# Tuning a nanobody against a CSD domain-containing protein

Target, a CSD domain-containing protein: MGERQQGTVKWFNDEKGYGFITPADGGADLFVHFKAIETSGFKALKEGQTVSFVPEQGQKGPQAAQVRPESDA

Starting nanobody, numbered sequentially like the target: QVQLVETGGGLVQPGGSLRLSCAASGFTSGEEGRGWARQVPGKGLEWVSYITDEGTAYYQDSVKGRFTISRDNAKSTVYLQMNSLKPEDTAVYYCATLYFDEEEGDPEFSWGQGTQVTVSS

Here is the predicted structure of the unmutated complex.
Amino acid sequence: MGERQQGTVKWFNDEKGYGFITPADGGADLFVHFKAIETSGFKALKEGQTVSFVPEQGQKGPQAAQVRPESDA
Amino acid sequence: QVQLVETGGGLVQPGGSLRLSCAASGFTSGEEGRGWARQVPGKGLEWVSYITDEGTAYYQDSVKGRFTISRDNAKSTVYLQMNSLKPEDTAVYYCATLYFDEEEGDPEFSWGQGTQVTVSS
């Protein structure tokens, strides 16, 4: 099982379907594509949104997988 | 086939500056933006900065205020101006181009060969 982490959406472009996430642990930003977002309905994120994810260091560079919106409450 | 060539790396003292350049040739359609990532010794590859096809720039928190990304579309070149360099900035710096292949729909990054930046007293 990969190590799920928390982070904050740095930015996300709804029209192009990609952006970057800043990990909560202070690690470097990770690329996120809309196909990695695990939500029902429209797959998009908003700047400042809290998410959880599994970091990947694959052939395509550092990215966030299995991205889930999270709630403060 | 896209080719990316980085230049401008080298050895510099803490507090110094370097300007990296990355020229692209053989570019495919569908480019969404360009960026810089670095391979830090003992760690994996990490994103440093990214500039969209619209010219909007983003930075890793640890370099914000010290590094500036820019692009010159007429020369198919992206730049990284690195000021106030610190020993922790020591890494191999790779430029990257993001594109989406319309047939596959998946994001792809093309990467350069890398240029060494060493910050040491």

All structures and binding outcomes here are computed predictions, not laboratory measurements.

## Candidate 1

Problem: Does Y58L, in the binder's CDR2, strengthen its predicted hold on the target?

Solution: Yes, modelled binding strengthens. Tyrosine touches only target W11, while leucine also meets F20, suggesting a better fit against these aromatic rings. This becomes the parent sequence.

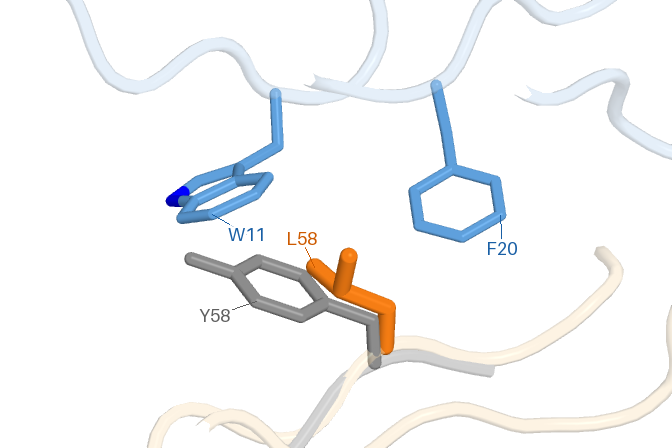
Y58L beside target W11 and F20, with the old side chain gray, the new one orange and target residues blue. Throughout, dashed lines are the polar contacts of just the one model drawn; a bond that most other predictions lack is treated as absent in the text.

## Candidate 2

Problem: Is the E32M+T56S+L58D+F100Y variant predicted to bind more tightly than the parent sequence?

Solution: No; predicted binding is weaker. D58 trades nonpolar contact with target W11 and F20 for a K10 salt bridge and a W11 hydrogen bond, and sits near the like-charged target D29. M32 gains contact with target Y18, while Y100 loses it. No single mutation can be blamed.

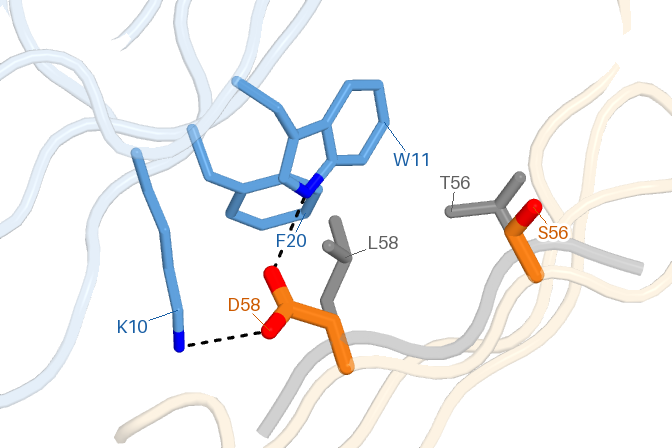
L58D and T56S with target K10, W11 and F20.

## Candidate 3

Problem: Does T56V+L58N+Y59L+D106R bring about stronger modelled binding?

Solution: No, modelled binding weakens greatly. N58 keeps target W11 but loses F20. In CDR3, D106R replaces a salt bridge to target K35 with a positive charge near target K60. Both changes may contribute.

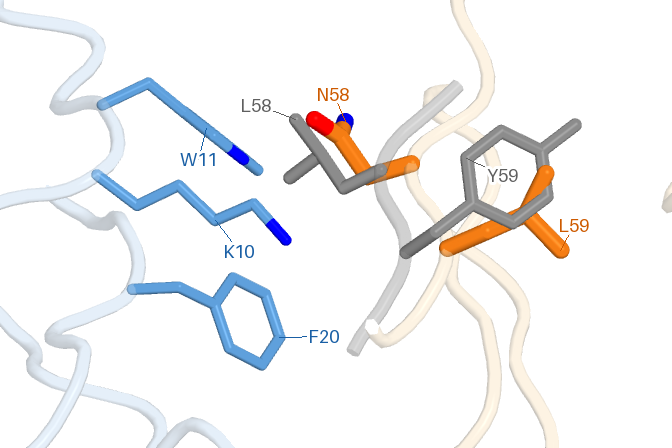
L58N and Y59L with target K10, W11 and F20.

## Candidate 4

Problem: Does T28I+E32L+L58Y+G105D strengthen the predicted hold?

Solution: No, predicted binding gets weaker. D105 takes over the salt bridge to target K35 as binder D106 turns to K60. Restoring Y58 gives up target F20, a likely cost given candidate 1.

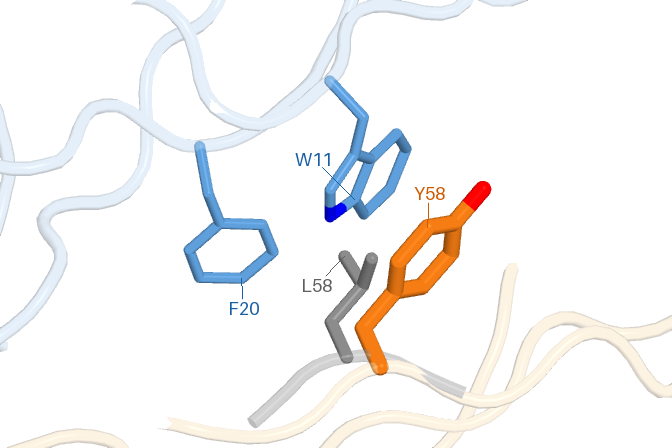
L58Y with target W11 and F20.

## Candidate 5

Problem: Is the Y50F variant, altered in CDR2, expected to bind more tightly?

Solution: Yes, it is predicted to bind more tightly. Removing the hydroxyl sacrifices a hydrogen bond to target Y18, but the ring still lies against Y18 and F20, and binder E32 gains a backbone hydrogen bond to Y18. This spot seems to prefer a nonpolar ring. Y50F joins Y58L in the parent sequence.

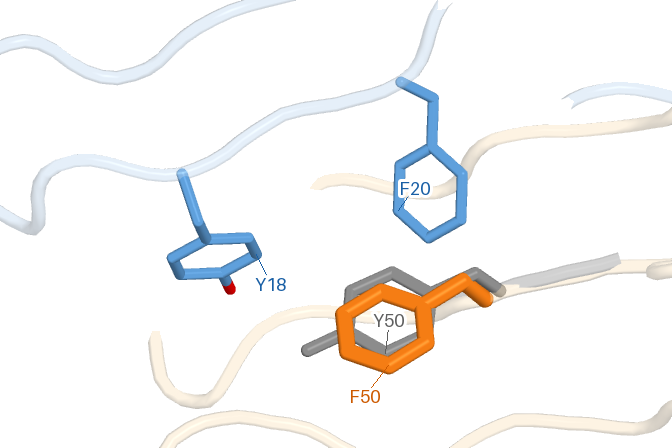
Y50F with target Y18 and F20.

## Candidate 6

Problem: Does F109L, in CDR3, bring about stronger computed binding?

Solution: No, computed binding weakens sharply. Phenylalanine rests on target F31, whereas leucine meets K60 instead, and binder E32 loses its links to target K16 and Y18. Losing F31 may unsettle the wider interface.

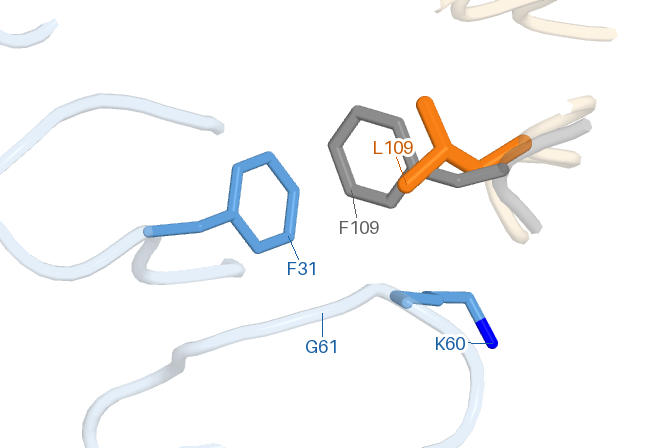
F109L with target F31, K60 and G61.

## Candidate 7

Problem: Does E32L, in CDR1, strengthen the modelled hold?

Solution: No, modelled binding gets weaker. Leucine keeps the backbone hydrogen bond to target Y18 and leans on that residue, but cannot form glutamate's salt bridge with K16. Binder F100 also leaves target Y18 and H33. The gain apparently does not cover these losses here.

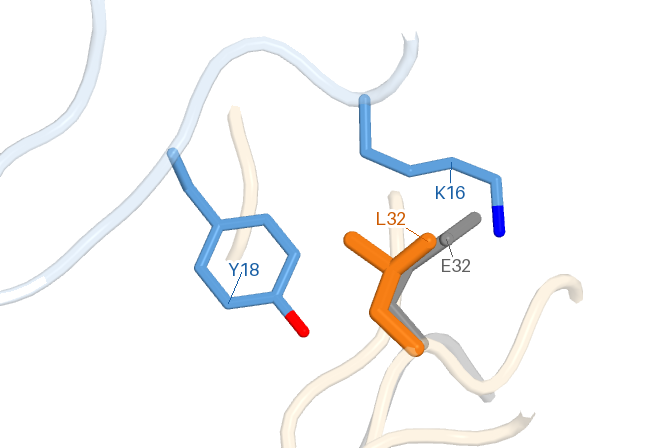
E32L with target K16 and Y18.

## Candidate 8

Problem: Is the E32L+F50Y+L58H+P107S variant predicted to bind more tightly?

Solution: No; predicted binding is weaker. Y50 and H58 add hydrogen bonds to target Y18 and W11, but H58 loses F20, and S107 gives up proline's contact with F31 and only grazes H33. The polar gains seem not to repay the lost packing.

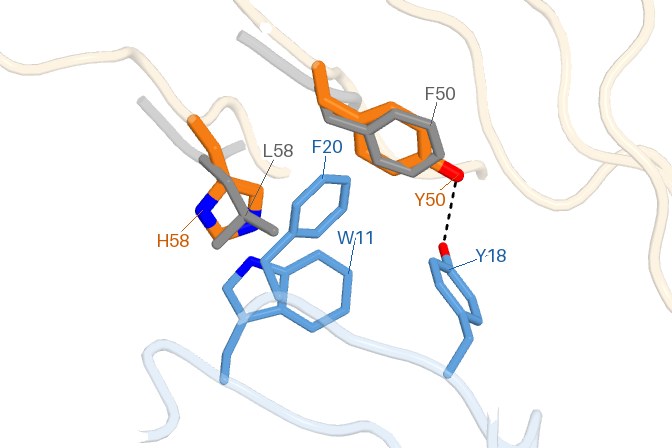
F50Y and L58H with target W11, Y18 and F20.

## Candidate 9

Problem: Does T28I+F100Y+E104S+F109L bring about stronger modelled binding?

Solution: No, modelled binding weakens greatly. Y100 moves from target Y18 and H33 to K16, S104 loses a backbone hydrogen bond to K35, and L109 only skims F31 and K60. F109L is a likely contributor, given candidate 6.

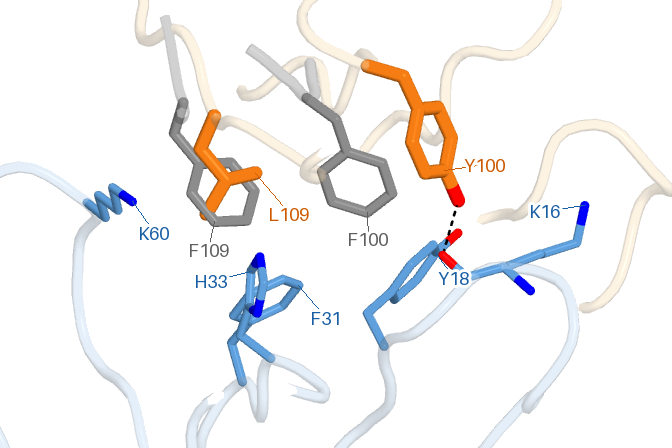
F100Y and F109L with target K16, Y18, F31, H33 and K60.

## Candidate 10

Problem: Does F100Y alone, in CDR3, strengthen the predicted hold?

Solution: No, predicted binding gets weaker. Phenylalanine nestles against target Y18 and H33, while tyrosine merely brushes H33. The added hydroxyl appears to fit poorly there.

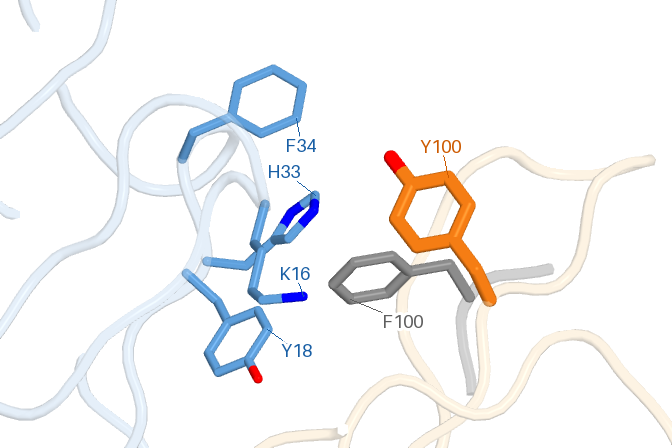
F100Y with target K16, Y18, H33 and F34.

## Candidate 11

Problem: Is the D53E+L58Y+L98R+F109I variant expected to bind more tightly?

Solution: No; expected binding is far weaker. E53 preserves the salt bridge to target K16, and Y58 trades W11 for K10 and D29. R98 loses target Y18, and both I109 and binder P107 lose F31. Eroded contact with the aromatic surface is a plausible cause.

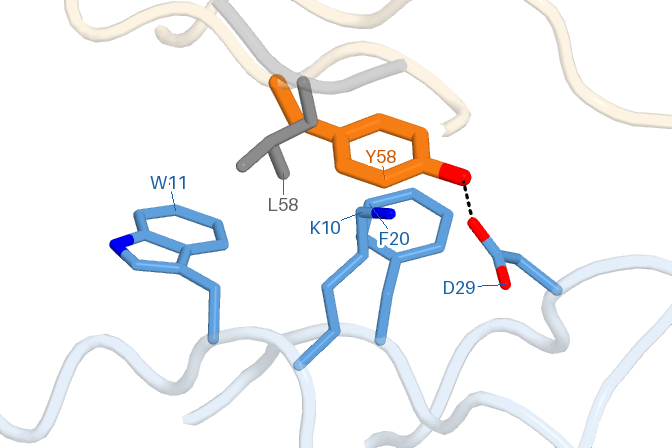
L58Y with target K10, W11, F20 and D29.

## Candidate 12

Problem: Does Y59F, in CDR2, bring about stronger computed binding?

Solution: No; computed binding roughly matches that of the parent sequence, which is kept. Either residue bonds to target K10 through its own backbone, so the hydroxyl probably matters little.

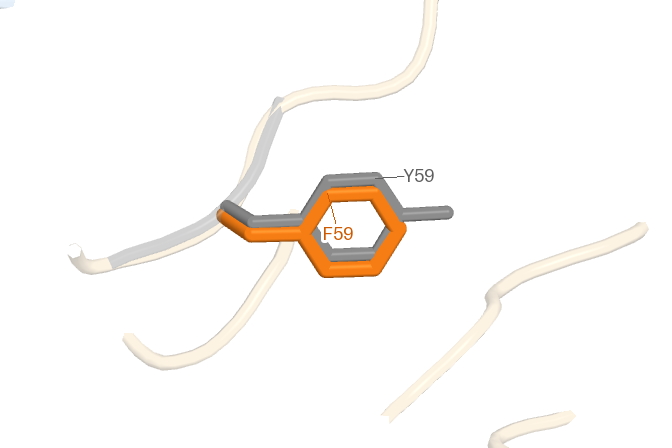
Y59F, with no target residue close enough to be drawn.

## Candidate 13

Problem: Does F50V strengthen the modelled hold?

Solution: No, modelled binding gets much weaker. Valine retains target F20 but seems too short to reach Y18. Binder E32 also loses its links to target K16 and Y18, so nonpolar character alone appears insufficient.

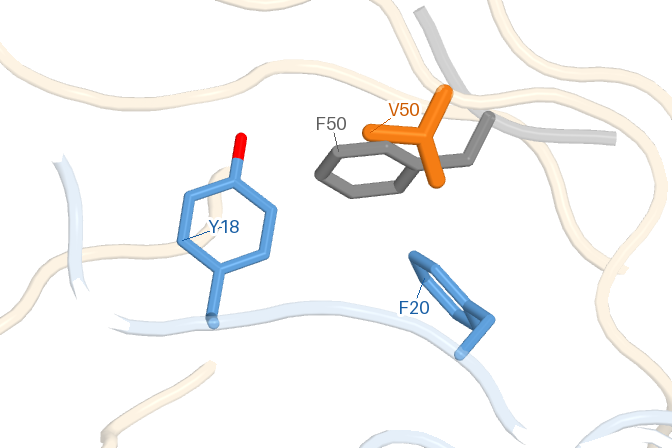
F50V with target Y18 and F20.

## Candidate 14

Problem: Is the P107E variant, altered in CDR3, predicted to bind more tightly?

Solution: No; predicted binding is weaker. Glutamate adds a hydrogen bond to target H33 but loses proline's contact with F31, and binder F100 leaves Y18 and H33. A charged side chain may suit this ring-rich patch poorly.

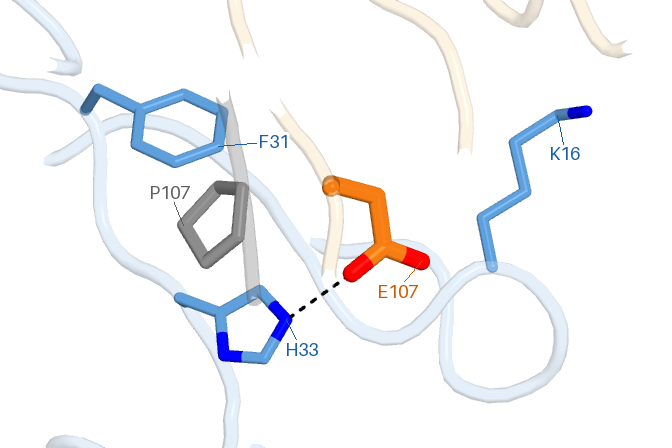
P107E with target K16, F31 and H33.

## Candidate 15

Problem: Does T28I+E32L+P107M+F109M bring about stronger modelled binding?

Solution: Yes, stronger modelled binding results. M107 spreads over target G17, Y18 and H33, which may offset binder F100's departure from the latter two, and its backbone bonds to K60. M109 keeps target F31 and adds K60. I28 makes no lasting contact, and L32 again trades the K16 salt bridge for packing on Y18. Flexible methionines plausibly mould to this surface, but neither is tested alone. All four mutations enter the parent sequence.

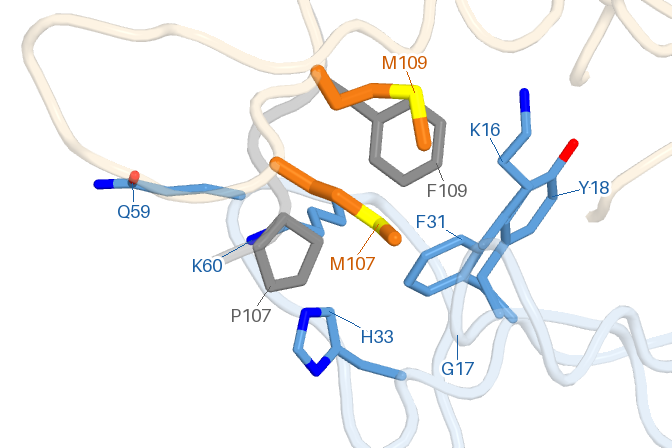
P107M and F109M with target K16, G17, Y18, F31, H33, Q59 and K60.

## Candidate 16

Problem: Does T52I, in CDR2, strengthen the predicted hold?

Solution: No, predicted binding gets weaker. Isoleucine keeps threonine's contact with target W11 and adds K16 and Y18, while binder E54 no longer sits near the like-charged target E15. These contacts do not explain the decline.

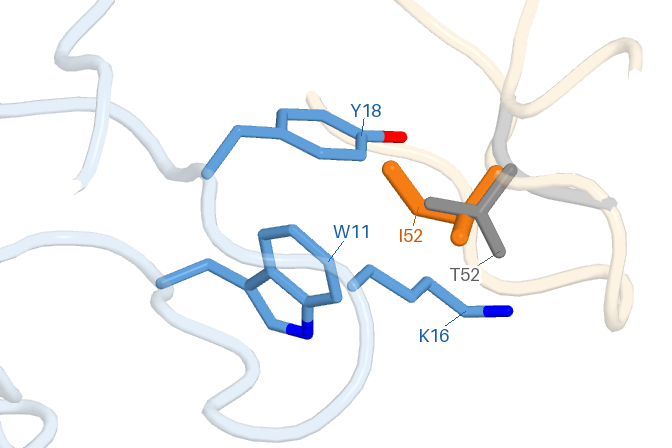
T52I with target W11, K16 and Y18.

## Candidate 17

Problem: Is the F50N variant expected to bind more tightly?

Solution: No; expected binding is far weaker. The complex cannot be modelled reliably, so the new contacts are unknown. Small, polar asparagine presumably cannot replace a ring against target Y18 and F20.

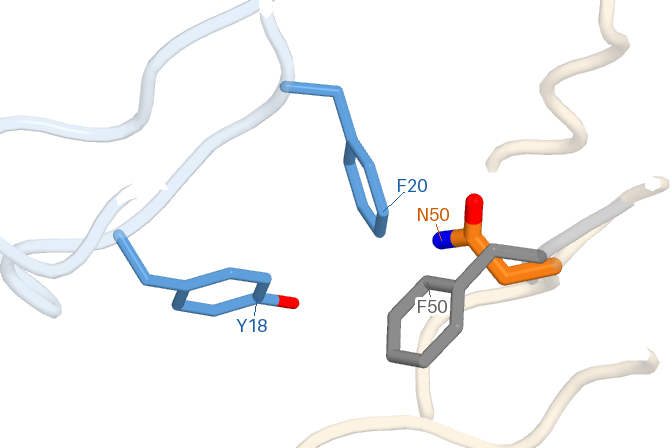
F50N laid onto the parent sequence's pose, with target Y18 and F20.

## What this target wants

The best design is candidate 15, carrying T28I+E32L+Y50F+Y58L+P107M+F109M. Its interface is confidently modelled, and its predicted binding is far stronger than at the start.

Final sequence: QVQLVETGGGLVQPGGSLRLSCAASGFISGELGRGWARQVPGKGLEWVSFITDEGTALYQDSVKGRFTISRDNAKSTVYLQMNSLKPEDTAVYYCATLYFDEEEGDMEMSWGQGTQVTVSS

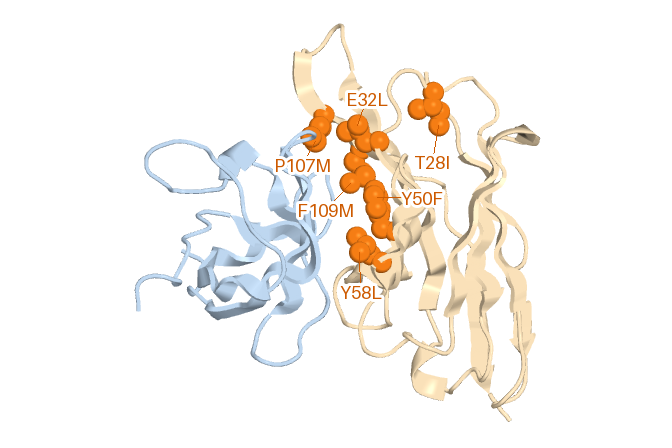
The final complex, target pale blue and binder pale orange, with side chains that differ from the start as orange spheres.

The predictions favor nonpolar cover for the target's aromatic residues W11, Y18, F20 and F31. In the binder, that means phenylalanine at 50, leucine at 58 and a side chain at 109 that stays on target F31, such as phenylalanine or methionine. Methionine at 107 and leucine at 32 are supported only in combination, and leucine at 32 lowers predicted binding on its own.

Binder W47 and L98 complete this cover, while D53, D61 and D106 pair with target K16, K10 and K35. These persist from the start, though none is tested alone.

The predictions argue against small residues at binder position 50, leucine at 109, tyrosine at 100, glutamate at 107 and isoleucine at 52. Polar residues at 58 and arginine at 98 or 106 also look unfavorable, though only within combinations. Overall, they favor keeping contact with the target's rings over trading it for extra hydrogen bonds.